User: The target is the Pentacotripeptide-repeat region of a PRORP domain-containing protein from Brassicaceae.

Target sequence: MIGGLCKKGSLSKADMLFRKMGEDGIAPDDCTYNILIRAHLRGGELTASAELIEEMKSCGFSADASTVKMVMDMLSSGELDKSFLNMLS

Starting minibinder: PSEEEIKLYRESYQRIFIIIDRAEENPEIDKRMSKYMEYLEKYNPPPNIVIEISKTFVESGGDFPLDDEVIIEILDKVIEKLEKYIKELNQ

Here is the predicted structure of the unmutated complex.
Amino acid sequence: MIGGLCKKGSLSKADMLFRKMGEDGIAPDDCTYNILIRAHLRGGELTASAELIEEMKSCGFSADASTVKMVMDMLSSGELDKSFLNMLS
Amino acid sequence: PSEEEIKLYRESYQRIFIIIDRAEENPEIDKRMSKYMEYLEKYNPPPNIVIEISKTFVESGGDFPLDDEVIIEILDKVIEKLEKYIKELNQ
């Protein structure tokens, strides 16, 4: 994986696009939420990630396999605590 | 914006978000996405150009998920349309 080349740039792109989406009156779907959450997790924005997870759940969507895998990997590395896992359920 | 334009934008946004996710694993996609986003921010193209770009994202490619090579082809077309607009703007 070439993660180090994309880490912060992906967050910037996702944030810009999410803002424009809201300005255009377009509601995010489950795929969009999951991509946005992963971008914030990779960027170290853990508070924003938690807020997006709660927003996604309030819309009736849930974390996809890729998001769950990322959270589990970050729990193993110590970047997240166990409270994050509870939010995914 | 019209209901037809809203539908087009929604479909285009869905495709673009997926491409951002794929860019994490493919530097050729990432470089092209960076250029596309830079052009959007710097030049803020008018609605007729945005509509053409949105159509390119939606009307290109096959069933999801798209191959990386198809994504690159789509992005090259989008960048070409933006560069044409930018060239005309500088005349």

All structures and binding changes here are computed predictions, not lab measurements.

Is the binder mutant F17D with D30L something I'd regret ordering?

Model: Probably; predicted binding gets worse. Binder F17, on helix 1, lies against target A14, L17, F18, T32 and I35. Aspartate keeps only I35 and pairs with target R38, and the binder shifts. On helix 2, D30L gives up a salt bridge to target K13. A small charged group seems a poor cover for a largely nonpolar patch, though either substitution could be responsible. The starting design remains the parent.

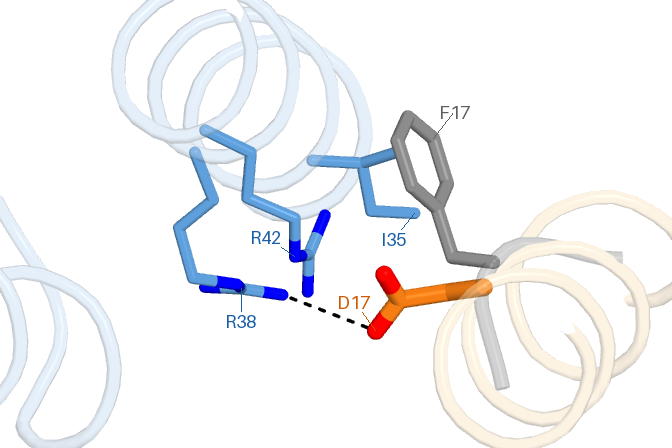
F17D near target I35, R38 and R42, with the old binder laid onto the new pose; the old side chain is gray, the new one orange and target residues blue. Throughout, dashed lines are the polar contacts of just the one model drawn; a bond that most other predictions lack is treated as absent in the text.

User: Suppose R10Y and Y13K are introduced. What happens to binding?

Model: It is predicted to weaken greatly. On the parent's helix 1, R10 touches target I26 and hydrogen-bonds to the backbone of target A27. Binder Y13 nestles among target L17, K20, M21, D24 and I26, hydrogen-bonding to D24 and the K20 backbone. The mutant cannot be placed reliably, so its contacts are unknown, but lysine would lack tyrosine's broad ring.

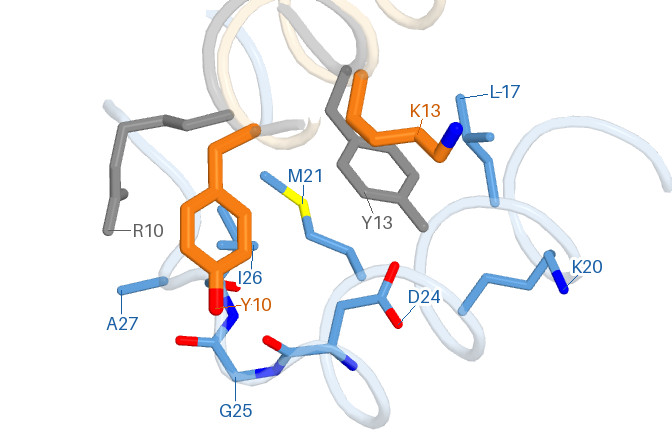
Y13K and R10Y laid onto the earlier pose, near target L17, K20, M21, D24, I26 and A27.

User: True or false: Y13R, I16E and E25R together make a weaker binder.

Model: True, it is predicted to be weaker. Binder R13 reaches target L17 and M21 but loses the tyrosine's other contacts, hydrogen bonds included. Binder E16 still touches target L17, now setting a charge beside a nonpolar side chain, while binder position 25 makes no lasting contact either way. Both Y13R and I16E are plausible causes.

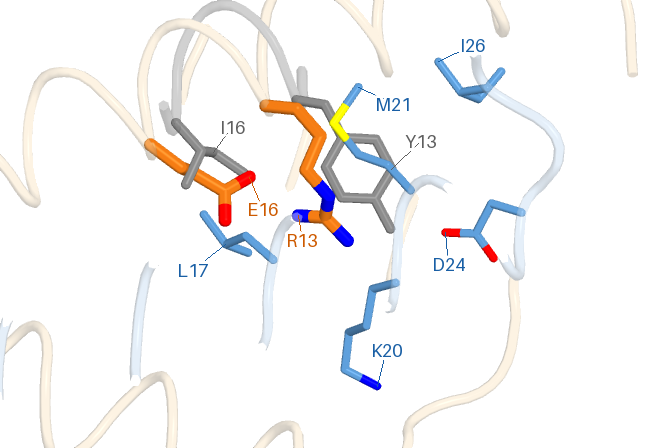
Y13R and I16E with target L17, K20, M21, D24 and I26.

User: What is the expected affinity change for S60L with G62P?

Model: A predicted increase, so this mutant becomes the parent. Neither binder position 60, on helix 3, nor 62, in a loop, contacts the target steadily before or after. Elsewhere, binder L40 meets target M16, and binder E24 stops packing against target S10. Proline may stiffen the loop, but the contacts do not clearly explain the gain.

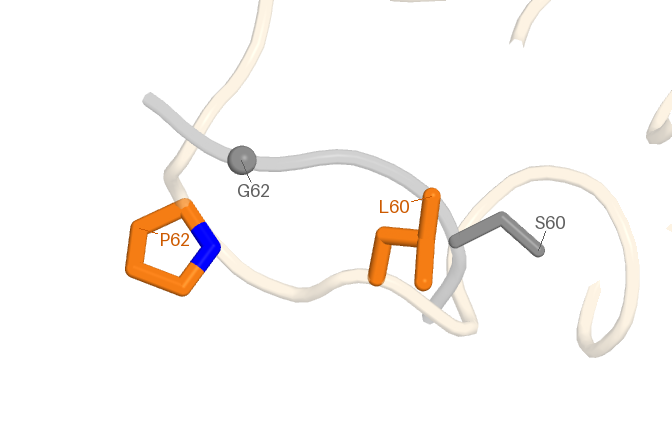
S60L and G62P, with no target residue close enough to draw.

User: Will I16Y with S34E let the binder engage the target more strongly?

Model: No, less strongly, by prediction. Binder Y16 rests on target L17 as isoleucine does, so its bulk finds no new partner. On helix 2, S34 hydrogen-bonds to target K13, whereas the longer glutamate only leans against it, forming no salt bridge. Losing that bond may contribute.

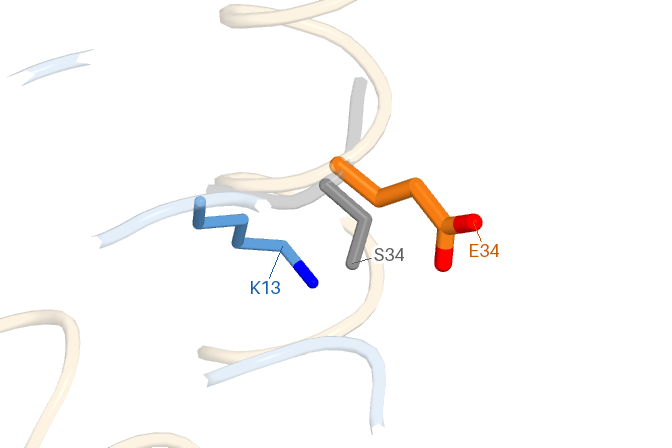
S34E beside target K13.

User: Is the version with F17D and M37F a better binder than the parent?

Model: No, it is modelled as far poorer. Binder F37, on helix 2, keeps the methionine's contacts with target K13, M16 and L17. Binder D17, however, abandons target L17, F18 and T32 and only grazes I35. The binder shifts, and its Y13 loses hydrogen bonds to target K20 and D24. Both F17D mutants fare badly, which points toward the missing ring.

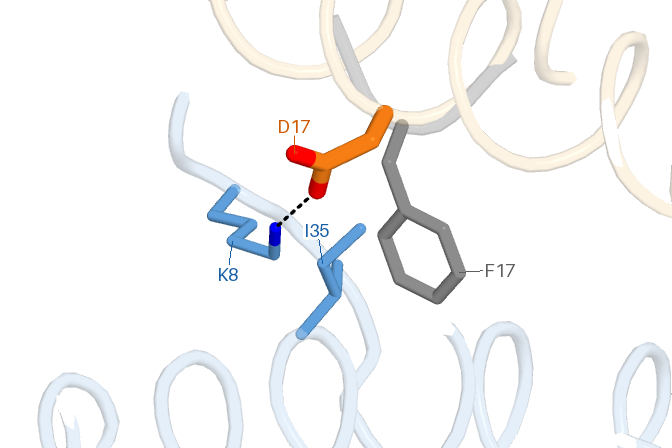
F17D with target K8 and I35, the old binder laid onto the new pose.

User: Would I regret ordering R10K with E24V?

Model: Not really; predicted binding is about unchanged, and the parent stays. Binder K10 touches target I26 as arginine does. On helix 1, V24 stays against target R42 but loses the glutamate's salt bridge to it and hydrogen bond to target S10. Those bonds appear dispensable here, although a new contact between binder I6 and target I26 may compensate.

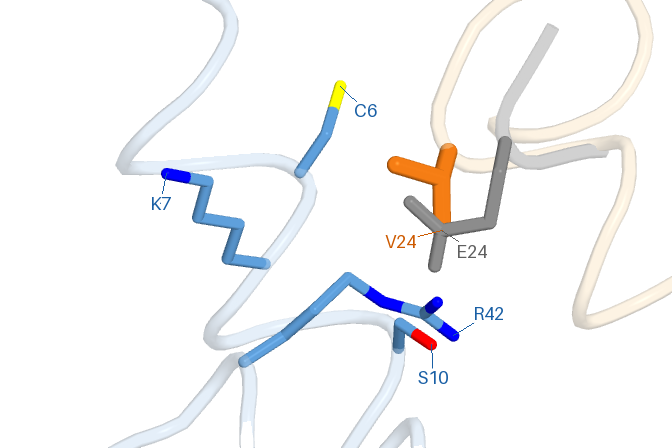
E24V with target C6, K7, S10 and R42.

User: Suppose I6A and E24K go in. What happens?

Model: Binding is expected to weaken. Binder position 6 only brushes target I26 either way. Binder K24 touches target S10 and bonds to the backbone of target A39, but the salt bridge to target R42 goes. Binder D21 also loses target I35 and R38. Since valine seems tolerated at 24, the trouble may be a positive charge near the target's arginines.

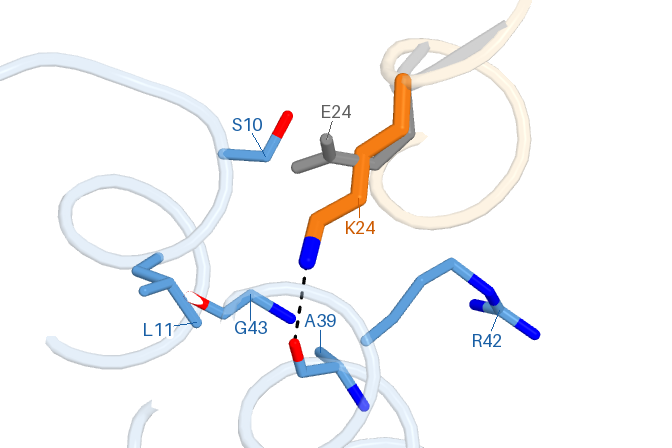
E24K with target S10, A39 and R42, the old binder laid onto the new pose.

User: True or false: Y13D with E41M weakens binding.

Model: True, and the predicted loss is large. In the parent, Y13 covers the target surface around M21, and E41, on helix 2, touches target M16. No trustworthy arrangement emerges for the mutant. Aspartate at binder position 13 would remove the ring and put a negative charge near target D24, a plausible double penalty.

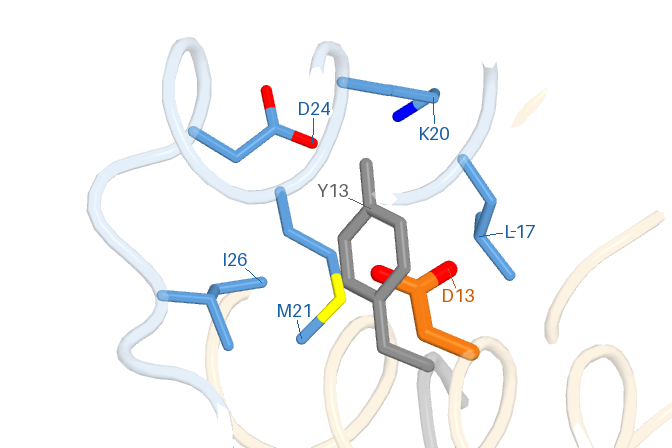
Y13D with target L17, K20, M21, D24 and I26.

User: What affinity change is expected for I16Q with V50D?

Model: A computed increase, and both substitutions carry forward. Binder Q16 retains the contact with target L17. On helix 3, V50 has no steady partner, but D50 forms a salt bridge with target K20, despite lying near the like-charged target D24. Helix 1 also gains packing against target S10 and A14. The new bridge is an appealing explanation, though it is not tested alone.

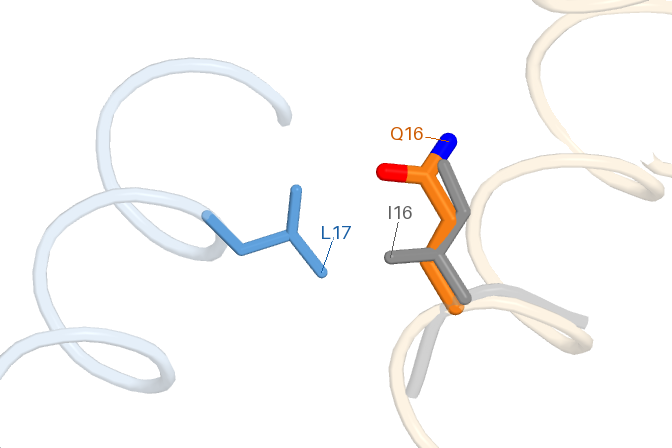
I16Q beside target L17.

User: Will I20L, E73K and V78S make the binder engage more strongly?

Model: Yes, more strongly in the prediction, making this the new parent. Binder I20 touches target S10, K13 and L17, while L20 sits against target K13 and A14. Binder positions 73 and 78, on helix 4, have no steady target contact before or after. Leucine's shape may fit better, but some packing is lost elsewhere, and the contacts leave the cause unsettled.

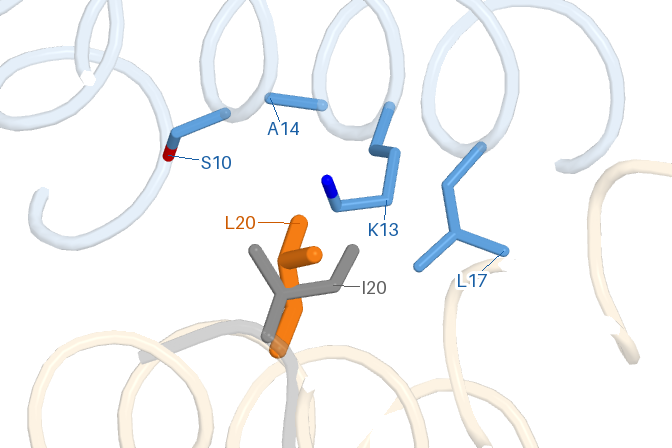
I20L with target S10, K13, A14 and L17.

User: Is the mutant with Y13I and Q16V better than the parent?

Model: No, it is a poorer binder by prediction. Binder V16 still meets target L17, but binder I13 keeps only target M21 and loses the tyrosine's hydrogen bonds. The binder moves, and its F17 comes away from target L17 and F18. Hydrophobicity alone seems insufficient at position 13.

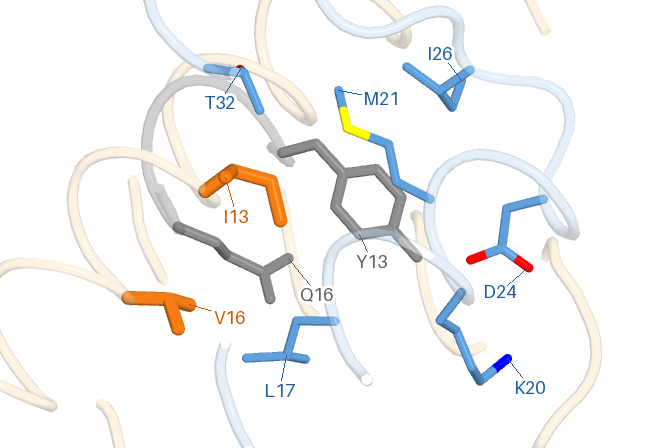
Y13I and Q16V with target L17, K20, M21, D24, I26 and T32.

User: Is Y13W with L20R an order I'd regret?

Model: Probably; modelled binding gets far worse. Binder R20 keeps the leucine's contacts, though it brings positive charge beside target K13. Binder W13 leaves target K20, D24 and I26 and reaches target F18, T32 and I35, which binder F17 covers in the parent. The pose changes, and F17 loses target F18 and M21. The larger ring may be competing for its neighbour's site.

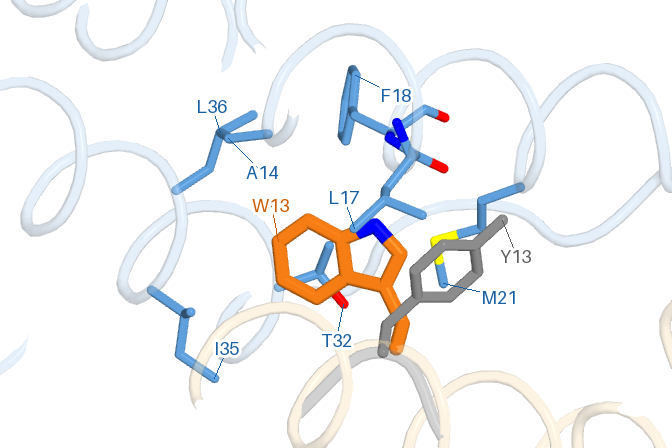
Y13W with target L17, F18, M21, T32 and I35, the old binder laid onto the new pose.

User: Suppose the binder carries S34D and E41Y. What happens then?

Model: Little change is predicted, so the parent stays. Binder D34 replaces serine's hydrogen bond to target K13 with a salt bridge, and binder Y41 lies against target M16 as glutamate does. Both keep their partners, which may be why helix 2 tolerates them.

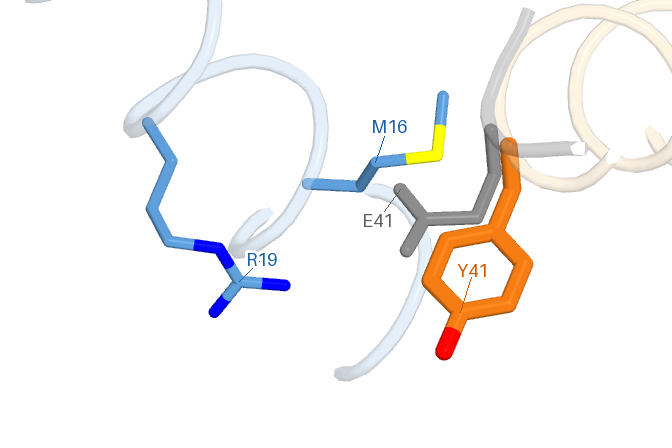
E41Y with target M16 and R19.

User: True or false: Y9M with Q16I makes a weaker binder.

Model: False; predicted binding barely shifts, and neither is kept. On helix 1, M9 retains the tyrosine's contact with target I26 and adds target D24, while binder I16 still touches target L17. Binder Y13 gains a hydrogen bond as a few other contacts lapse. Restoring isoleucine at little apparent cost hints that glutamine is not essential at 16.

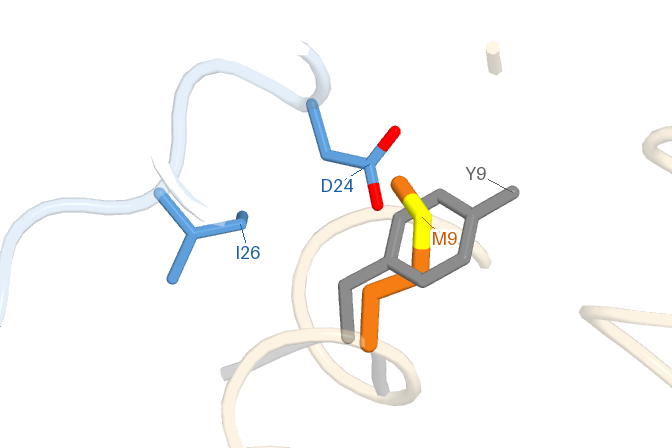
Y9M with target D24 and I26.

User: What is the expected affinity change for F17Y with E24Q?

Model: A large predicted decrease. Binder Q24 hydrogen-bonds to target S10 and R42, losing a salt bridge that the E24V mutant manages without. Suspicion therefore falls on binder Y17, which bonds to the backbone of target A14 and F18 but no longer packs against target F18 or M21. Burying a hydroxyl in this nonpolar patch may cost more than those bonds repay.

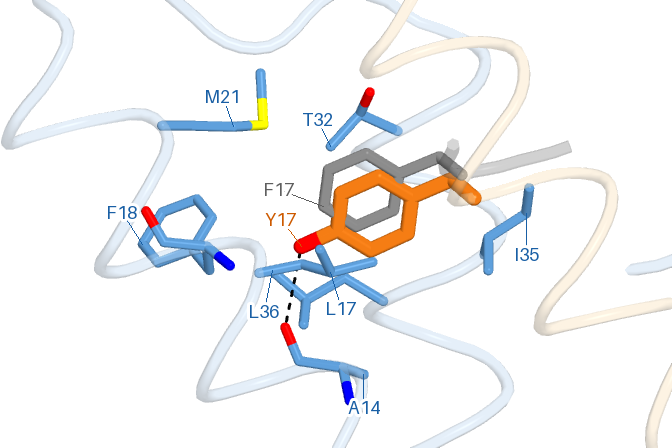
F17Y with target A14, L17, F18, M21, T32 and I35.

User: Will Y13H with D21H strengthen engagement?

Model: No, it is predicted to be much weaker. Binder H13 keeps a hydrogen bond to target D24 but loses target L17, I26 and the bond to the K20 backbone. On helix 1, D21 touches target I35 and forms salt bridges with target R38 and R42, whereas H21 scarcely reaches R38. The smaller ring at 13 and the lost charge at 21 could both matter.

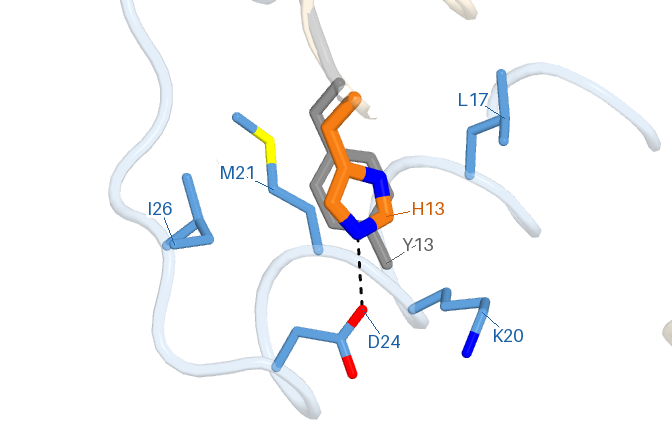
Y13H with target L17, K20, M21, D24 and I26.

User: Which design is best overall, and what does this target want?

Model: The best carries I16Q, I20L, V50D, S60L, G62P, E73K and V78S. It is predicted to bind far better than the start, with a confidently modelled interface.

Its sequence: PSEEEIKLYRESYQRQFIILDRAEENPEIDKRMSKYMEYLEKYNPPPNIDIEISKTFVELGPDFPLDDEVIIKILDKSIEKLEKYIKELNQ

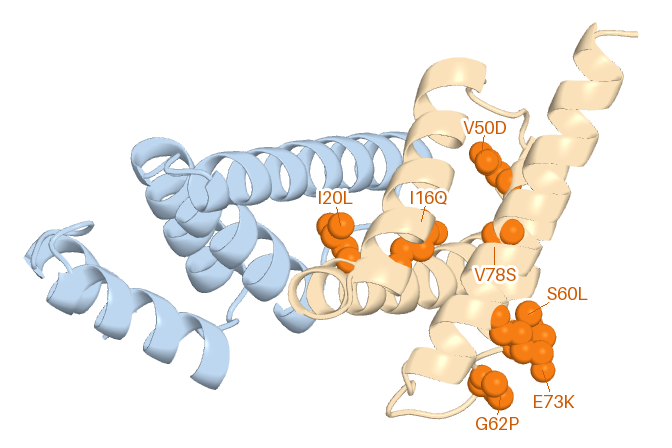
The final complex, with the target pale blue, the binder pale orange and side chains that differ from the start as orange spheres.

The predictions favor an interface carried by two aromatic residues on binder helix 1. Tyrosine at 13 combines packing around target M21 with hydrogen bonds to target D24 and the K20 backbone. Phenylalanine at 17 covers target L17, F18, M21, T32 and I35. Every mutant replacing either fares worse, even with another aromatic, although each also carries other substitutions.

Around that core, the favored binder has leucine at 20, aspartate at 21 facing target R38 and R42, and aspartate at 50 facing target K20. Helix 2 supplies short polar or acidic partners for target K13 at 30 and 34, and nonpolar packing against target M16 at 37 and 40. Binder positions 9, 10, 16 and 41 appear to allow some variation.

The predictions argue against charge or a different shape at binder position 13, polarity at 17, losing the acid at 21, and positive charge at 20 or 24.